# A nanobody against glutathione peroxidase

The surface covered by this nanobody was a patchwork of loops and helix on its target, glutathione peroxidase. It ran from a largely polar stretch near the N terminus, across turns rich in small side chains, to the C-terminal helix and its tail.

Target sequence: MDCYKDVEGTIFNYEAVTLAGKERVQFSKYAGKLVLFVNVATYCGLTAQYPELNALQEELQPSGLVVLGFPCNQFGKQEPGENSEILPALKHVRPGGGFVPNFQLFEKGDVNGEKEQKVFTFLKRACPHPSELLGSSKRISWDPVRVHDVRWNFEKFLVGPDGVPVMRWFHQTPVSVVRSDVLAYLKQLQGNQGG

Starting nanobody: QVQLVESGGGVVQPGRSLRLSCAASGFTLSNYLIGWYRQAPGKQRELVASIFTLTGRINYADSVKGRFTISRDNSKNTMYLQMNSLKPEDTAVYYCATLDVSKLLTGGFEHWGQGTQVTVSS

In silico complex, binder last:
């Protein structure tokens, strides 16, 4: 689903700390890249998307795609572990089998409510949620609740090379469809170069 | 060969203005992502202002919004950064950088200038 056209600002004014806690990353470092923001959780039925996101990152890195993962415990409490436990759990438990993400993960944090990470405030303001259904009230554990809140694990925002959000997908959209939409956007940018 | 040359840096008192120039050769500024970056000693390089020349969309870092203005002159293949109401925290080396959008993703920003020093001191 397309984001709004007239939103002020870019991701370049935001930052996050890496999962290991060793670096504060200014998102302006991604200027000129396509950036895919994904809220993630280890103990979700959708954790099969972790290998798919690795494949997407590997395929489209030469085309300038950067996947950024944001661990979040707000949906079904499916990211209960500490930051230091997340990579071991991915490797040994779920998906297991020695899995290692090939994209940057950041410190676990909120994407909705009073303590939401500021970049998610911006992304949600820039992009309407593609689904009308908020979900079961039993699963809403944050306050305040806003109409464009992230509603489940593995929702995604695409940000263009100028730092402006361009597309958003809810969790049920297959990664293969996200891939196709990213490729179409890349072709659109390249077609405009000539003039 | 693509080349970027910054000029206009110097030493000024707080509250004064400077205008930086970035003269480009070997390409035109059409359909490029163009940025002014700065790096103070011991700090990471940060984006100050950018323009996406295809659309004309401009962005500023929060720390400079309302004080700095990015602009360009296509006839001279030159980009400008007008820096007003300068503060000591604006002291840094300022760099111009570009990316050809048709070559998206061959390695991020492809071309950087050598930088121009801006010092704001009382």
């Amino acid at each position: 689903m397309d984001c709004y056209k007239d939103v002020e600002g870019t991701i370049f004014n935001y930052e996050a700390v890496t999962l290991a806690g060793k670096e504060r990353v200014q998102f302006s470092k991604y200027a000129g890249k396509l950036v895919l923001f994904v809220n993630v959780a280890t103990y979700c039925g959708l954790t099969a998307q972790y290998p798919e996101l690795n494949a997407l990152q590997e395929e489209l890195q030469p085309s300038g795609l950067v996947v950024l993962g944001f661990p979040c415990n707000q949906f079904g409490k499916q990211e209960p572990g500490e930051n230091s436990e997340i990579l071991p759990a991915l490797k040994h438990v779920r998906p297991g089998g020695g899995f290692v993400p090939n994209f940057q993960l950041f410190e676990k944090g909120d994407v909705n409510g009073e303590k939401e990470q500021k970049v998610f405030t911006f992304l949600k303001r820039a992009c309407p949620h593609p689904s009308e259904l908020l979900g079961s009230s039993k699963r809403i554990s944050w306050d305040p609740v806003r109409v464009h809140d992230v509603r489940w694990n593995f929702e995604k925002f695409l940000v263009g090379p100028d730092g402006v959000p361009v597309m958003r997908w809810f969790h049920q959209t297959p990664v293969s469809v996200v891939r196709s939409d990213v490729l179409a956007y890349l072709k659109q940018l390249q077609g405009n170069q000539g003039g | 060969q693509v080349q970027l040359v910054e000029s206009g840096g110097g030493v000024v008192q707080p509250g004064r203005s400077l205008r930086l120039s970035c003269a480009a050769s070997g390409f035109t500024l059409s359909n490029y992502l163009i940025g002014w970056y700065r790096q103070a000693p011991g700090k990471q390089r940060e984006l100050v202002a950018s323009i996406f020349t295809l659309t004309g969309r401009i962005n500023y870092a929060d720390s400079v919004k309302g004080r700095f203005t990015i602009s360009r002159d296509n006839s001279k293949n030159t980009m400008y950064l007008q820096m007003n109401s300068l503060k000591p925290e604006d002291t840094a080396v300022y760099y111009c950088a570009t990316l050809d959008v048709s070559k998206l993703l061959t390695g991020g920003f492809e071309h950087w200038g050598q930088g121009t020093q801006v010092t704001v001191s009382s």

Every structure and binding outcome here was a computational prediction, and none was measured. Numbering is sequential along each chain and follows no antibody scheme. A script made each mutant from the incumbent, meaning the best design up to that point.

## CDR3 and the target's C-terminal stretch

The first mutant, S102Y in CDR3, ranked worse than the starting design. Serine had rested against target Q193, whereas the tyrosine version could not be placed reliably. The ring may have been too bulky for that spot, and the serine stayed.

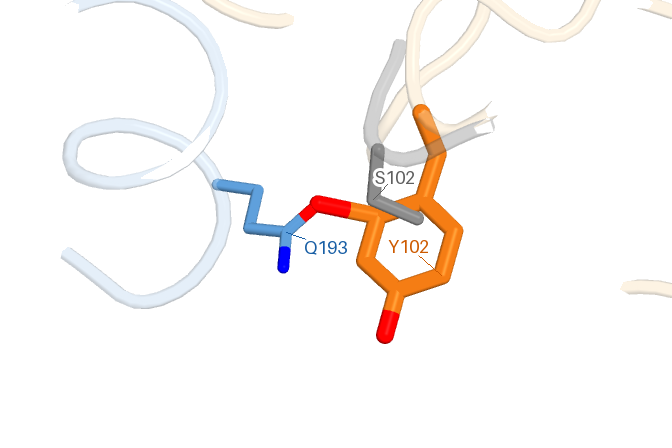
S102Y beside target Q193, with the old side chain in gray, the new one in orange and the target in blue. These views use one predicted model apiece and draw its polar contacts as dashes; the text goes by what most predictions agree on, which may be fewer bonds.

F52N/L99H/V101Y brought a predicted gain and became the incumbent. In CDR2, phenylalanine had simply leaned on target D162, while asparagine added a hydrogen bond, as suits an amide beside an acid. In CDR3, H99 kept leucine's contact with target G32 and also reached A31. Y101 lay against target P161 and Q193, where valine had only grazed Q193. Binder L104 and L105 also picked up target L186. Because the substitutions arrived together, none could be credited alone.

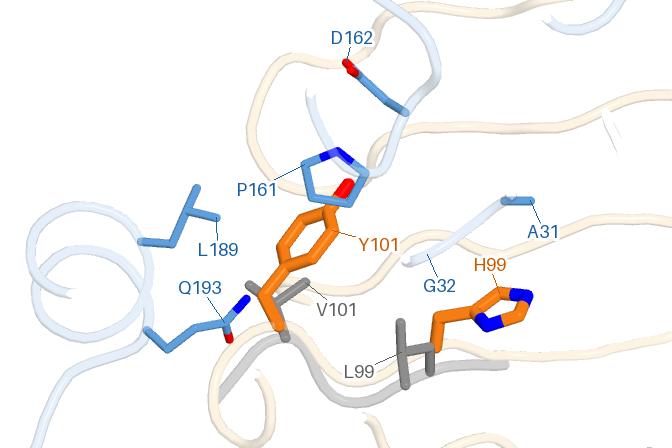
V101Y and L99H with target A31, G32, P161, D162, L189 and Q193.

With D100A/Y101L/L105H, all in CDR3, predicted affinity held about level, and the incumbent stayed. Position 100 only brushed the target in either form, and L101 kept target P161 but gave up Q193. H105 had no lasting partner, although leucine had covered L186, K187 and Q190 on the target helix. New framework contacts, including a salt bridge from binder K65 to target E8, may have compensated.

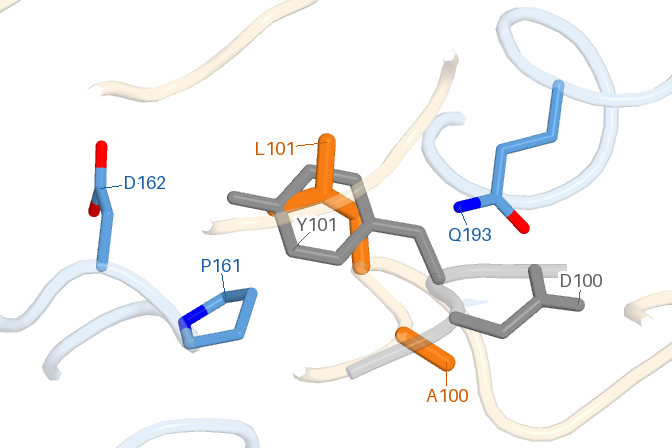
Y101L and D100A with target P161, D162 and Q193.

Next came I58T/Y101V, and the modelled interface improved. The restored valine still met target P161, so that contact did not require tyrosine. Position 58, in CDR2, made no persistent contact before or after. Nearby, however, binder N59 gained target F12 and binder D62 hydrogen-bonded to target N13, while in CDR1, N31 bonded to the backbone of target N192. A subtle reseating of the nanobody was one possible reason. Both substitutions were carried forward.

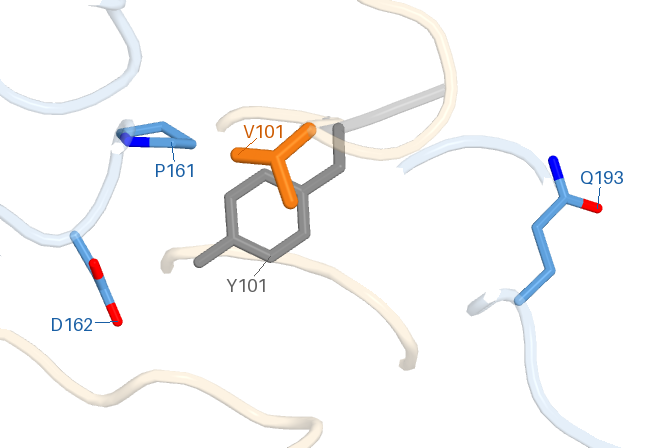
Y101V with target P161, D162 and Q193.

## CDR2 and its neighbours in CDR1

The reversion N52F ranked about the same and was not kept. It traded the hydrogen bond to target D162 for packing against P161 and D162. Either arrangement seemed to serve, which cautioned against attributing the earlier gain to asparagine alone.

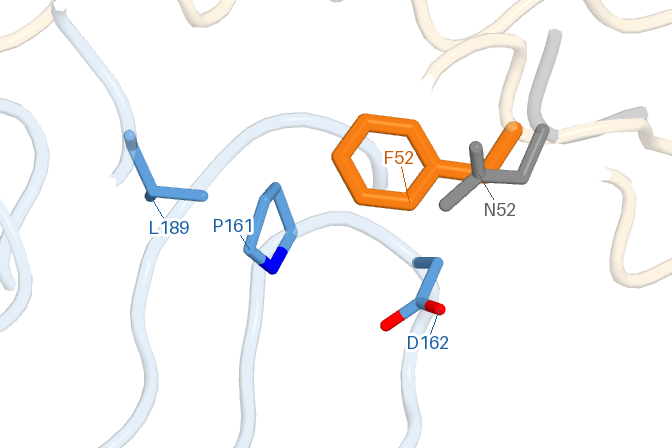
N52F with target P161, D162 and L189.

I34L/L54R/H99L produced neither a predicted gain nor a loss, so the incumbent stood. Position 34 in CDR1 had no stable target partner either way. In CDR2, R54 retained leucine's contact with target N192 and added hydrogen bonds to the backbone of L189 and N192. Binder N31 meanwhile lost its own bond to N192, so one donor may just have replaced another. L99 met target G32, as histidine had.

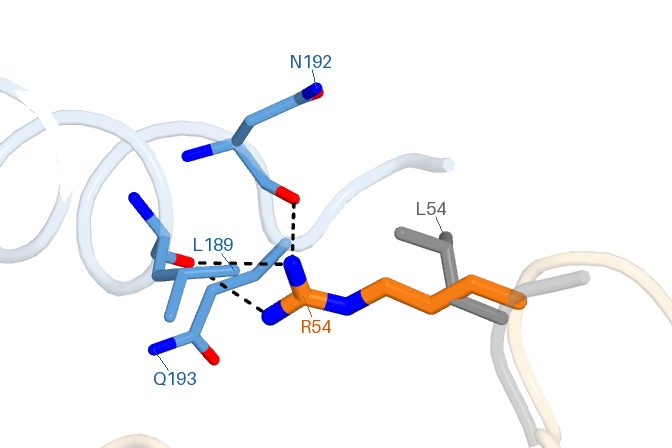
L54R with target L189, N192 and Q193.

Y32H, in CDR1, was expected to be a stronger binder and became the incumbent. Neither tyrosine nor histidine held a consistent contact with the target. Elsewhere, binder S102 gained target Q190, while binder L33 and L104 lost target F12 and L34, respectively. The gain belonged to this substitution, but the contacts did not explain it.

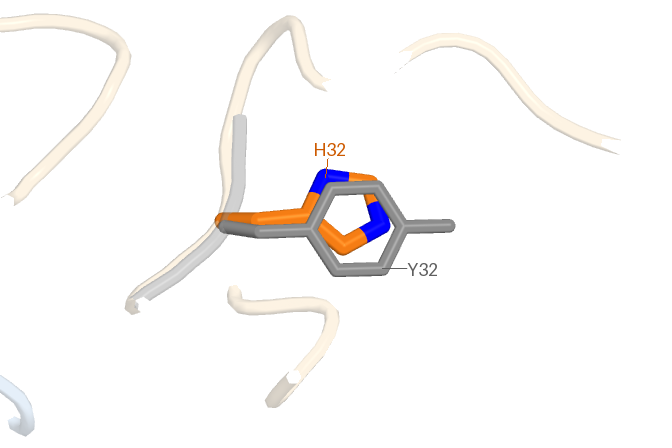
Y32H, with no target residue near enough to be drawn.

## Around target G32, P161 and D162

Predicted affinity fell sharply with H99K/V101I/L105F. In the incumbent, these CDR3 residues had met target G32, P161 and the L186–K187 pair, respectively, and the backbone of binder L105 had hydrogen-bonded to target S63. The mutant had no trustworthy placement and was dropped. Added bulk or charge might have unsettled the loop, but the causes could not be separated.

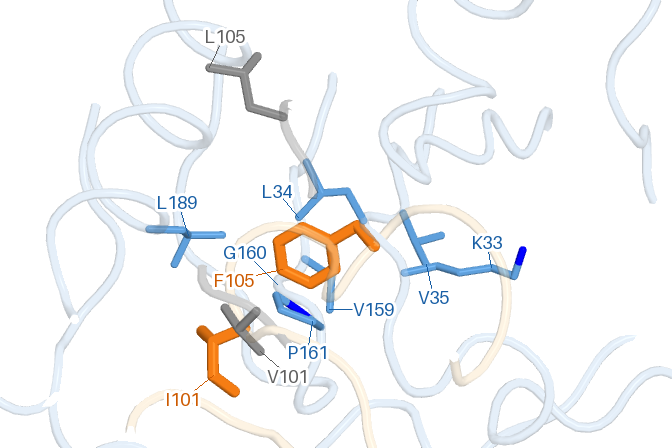
L105F and V101I laid onto the earlier design's pose, with target K33, L34, V35, V159, G160, P161 and L189.

H99L/V101I ranked far worse. L99 still reached target G32, but I101 only skimmed P161 and L189, where valine had sat against P161. Further along CDR3, S102 lost target Q190, and L105 lost both target L186 and its bond to S63. Since H99L had been tolerated in an earlier combination, suspicion fell on isoleucine's extra carbon, though it was never tested alone. Size could not be the whole story, because tyrosine and leucine had both been accommodated at 101.

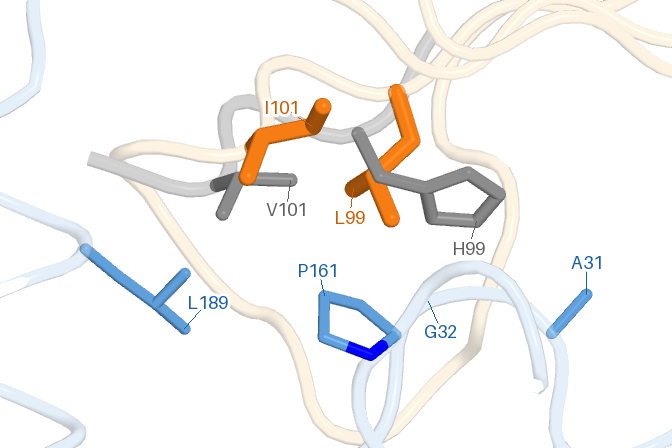
H99L and V101I with target A31, G32, P161 and L189.

In CDR2, T55Y caused a large predicted loss. Threonine had lightly touched target D162, and tyrosine found no regular partner. Over in CDR3, L104 left target P161 and L105 lost its bond to target S63, suggesting that the ring disturbed the fit well beyond its own position.

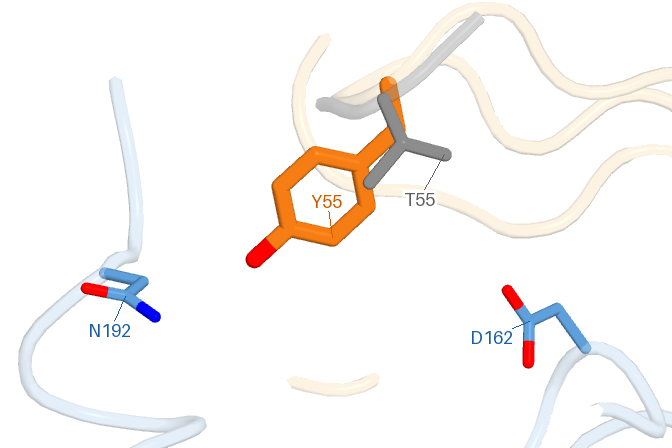
T55Y with target D162 and N192.

With H99F, the modelled interface deteriorated badly. Phenylalanine kept histidine's contact with target G32 and added A31, yet binder L104 again lost target P161, and binder L105 its bond to S63. A slightly larger, nonpolar ring may have shifted CDR3, gaining a local contact at the expense of the rest of the loop.

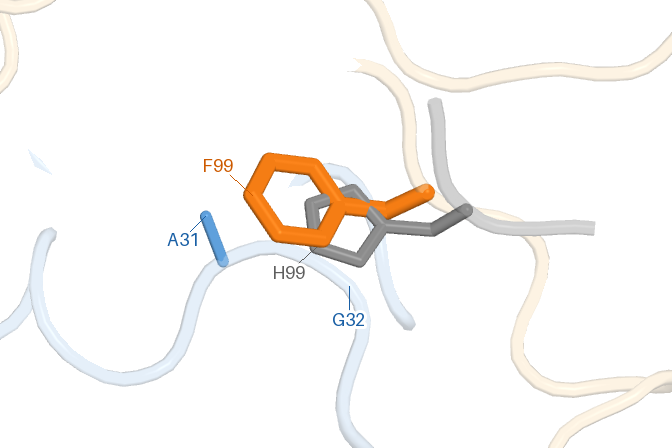
H99F with target A31 and G32.

N52R left predicted affinity essentially unchanged and was not adopted. Arginine lay against target D162 where asparagine had hydrogen-bonded, and binder L104 gained target S63. Despite the opposite charges, no salt bridge appeared.

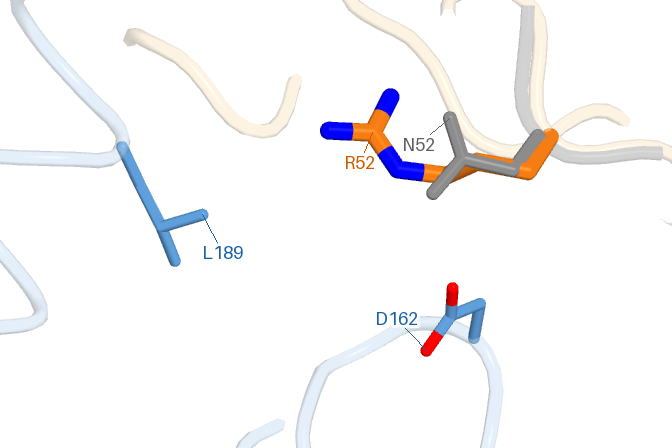
N52R with target D162 and L189.

## CDR1 and CDR2, from the target's tail to its N-terminal loop

N31K/H99Q was expected to be a much weaker binder. N31 had hydrogen-bonded to the backbone of target L189 and N192, and H99 had rested on target G32, but the mutant gave no dependable pose. A long lysine might not reproduce the bonds of a short amide, although the change at 99 could equally have been responsible.

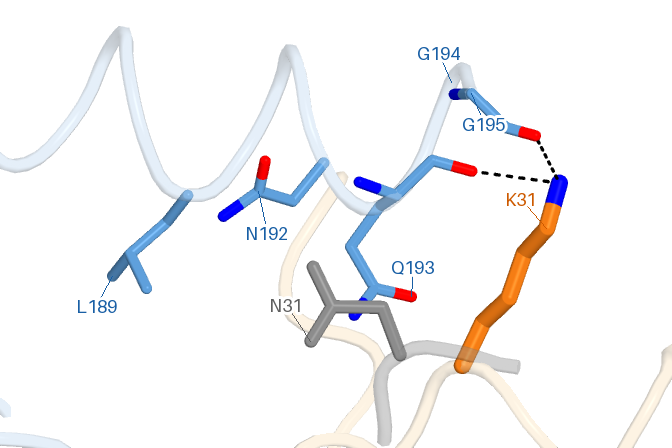
N31K with target L189, N192, Q193, G194 and G195.

L33D/L54R ranked far below the incumbent, and the nanobody sat in a different pose. L33 had lain against target A31 and D162, whereas aspartate held on to nothing consistently. Position 54 exchanged target N192 for a salt bridge with target E58. L54R had been tolerated in another combination, so repulsion between the new aspartate and target D162 was a plausible, unproven cause.

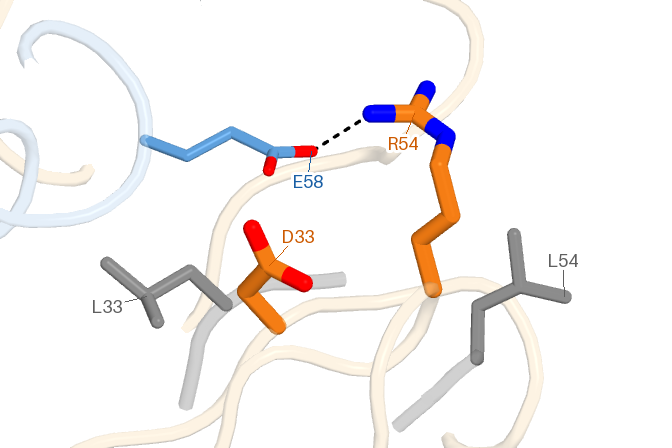
L33D and L54R with target E58, the old binder laid onto the new pose.

A steep predicted loss followed N59R in CDR2. Asparagine had hydrogen-bonded to target T10 and N13 while nestling against T10 and F12. With arginine, no convincing placement emerged. The longer, charged side chain probably could not fit that compact polar arrangement.

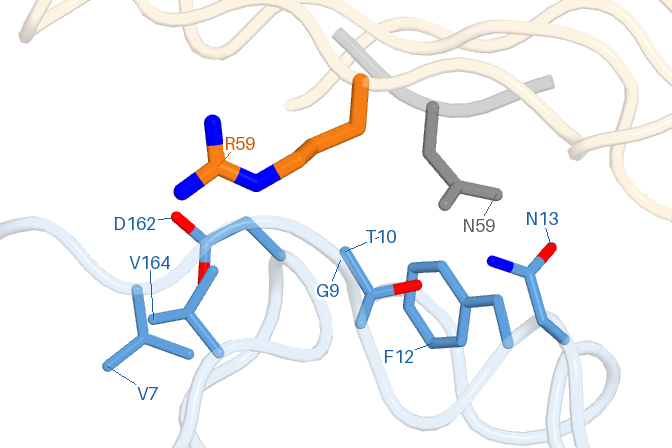
N59R with target V7, G9, T10, F12, N13, D162 and V164.

## The interface as a whole

The best design carried Y32H/F52N/I58T/L99H, with position 101 back at its original valine. It ranked far better than the start, and its predicted interface was moderately confident.

Final nanobody: QVQLVESGGGVVQPGRSLRLSCAASGFTLSNHLIGWYRQAPGKQRELVASINTLTGRTNYADSVKGRFTISRDNSKNTMYLQMNSLKPEDTAVYYCATHDVSKLLTGGFEHWGQGTQVTVSS

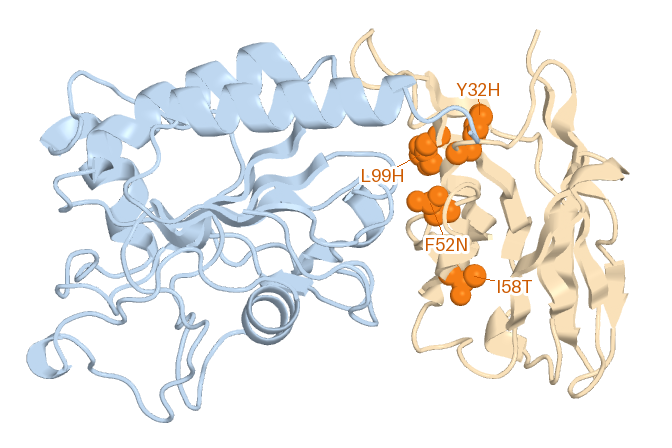
The whole final complex, with the target in pale blue, the binder in pale orange and the side chains that differ from the start as orange spheres.

The predictions favored short polar side chains where the target offered hydrogen bonds: binder N59 at target T10 and N13, binder D62 at N13, and binder S30 and N31 along the target's C-terminal backbone. They favored aliphatic side chains for packing, with binder L33 on target A31 and D162, and framework L47 on target F12 and S28. In CDR3, V101, L104 and L105 covered target P161 and the helix at L186 and K187, accompanied by histidine at 99 and a small serine at 102. Binder position 52 was permissive, while H32 and T58 were retained without steady contacts of their own.

The predictions argued against aromatic rings at binder positions 55 and 102, phenylalanine at 99 and arginine at 59. Less certainly, they disfavored an acid at 33 and isoleucine at 101. Several large predicted losses coincided with losing the backbone bond from binder L105 to target S63, so the favored design was one that kept the whole of CDR3 seated.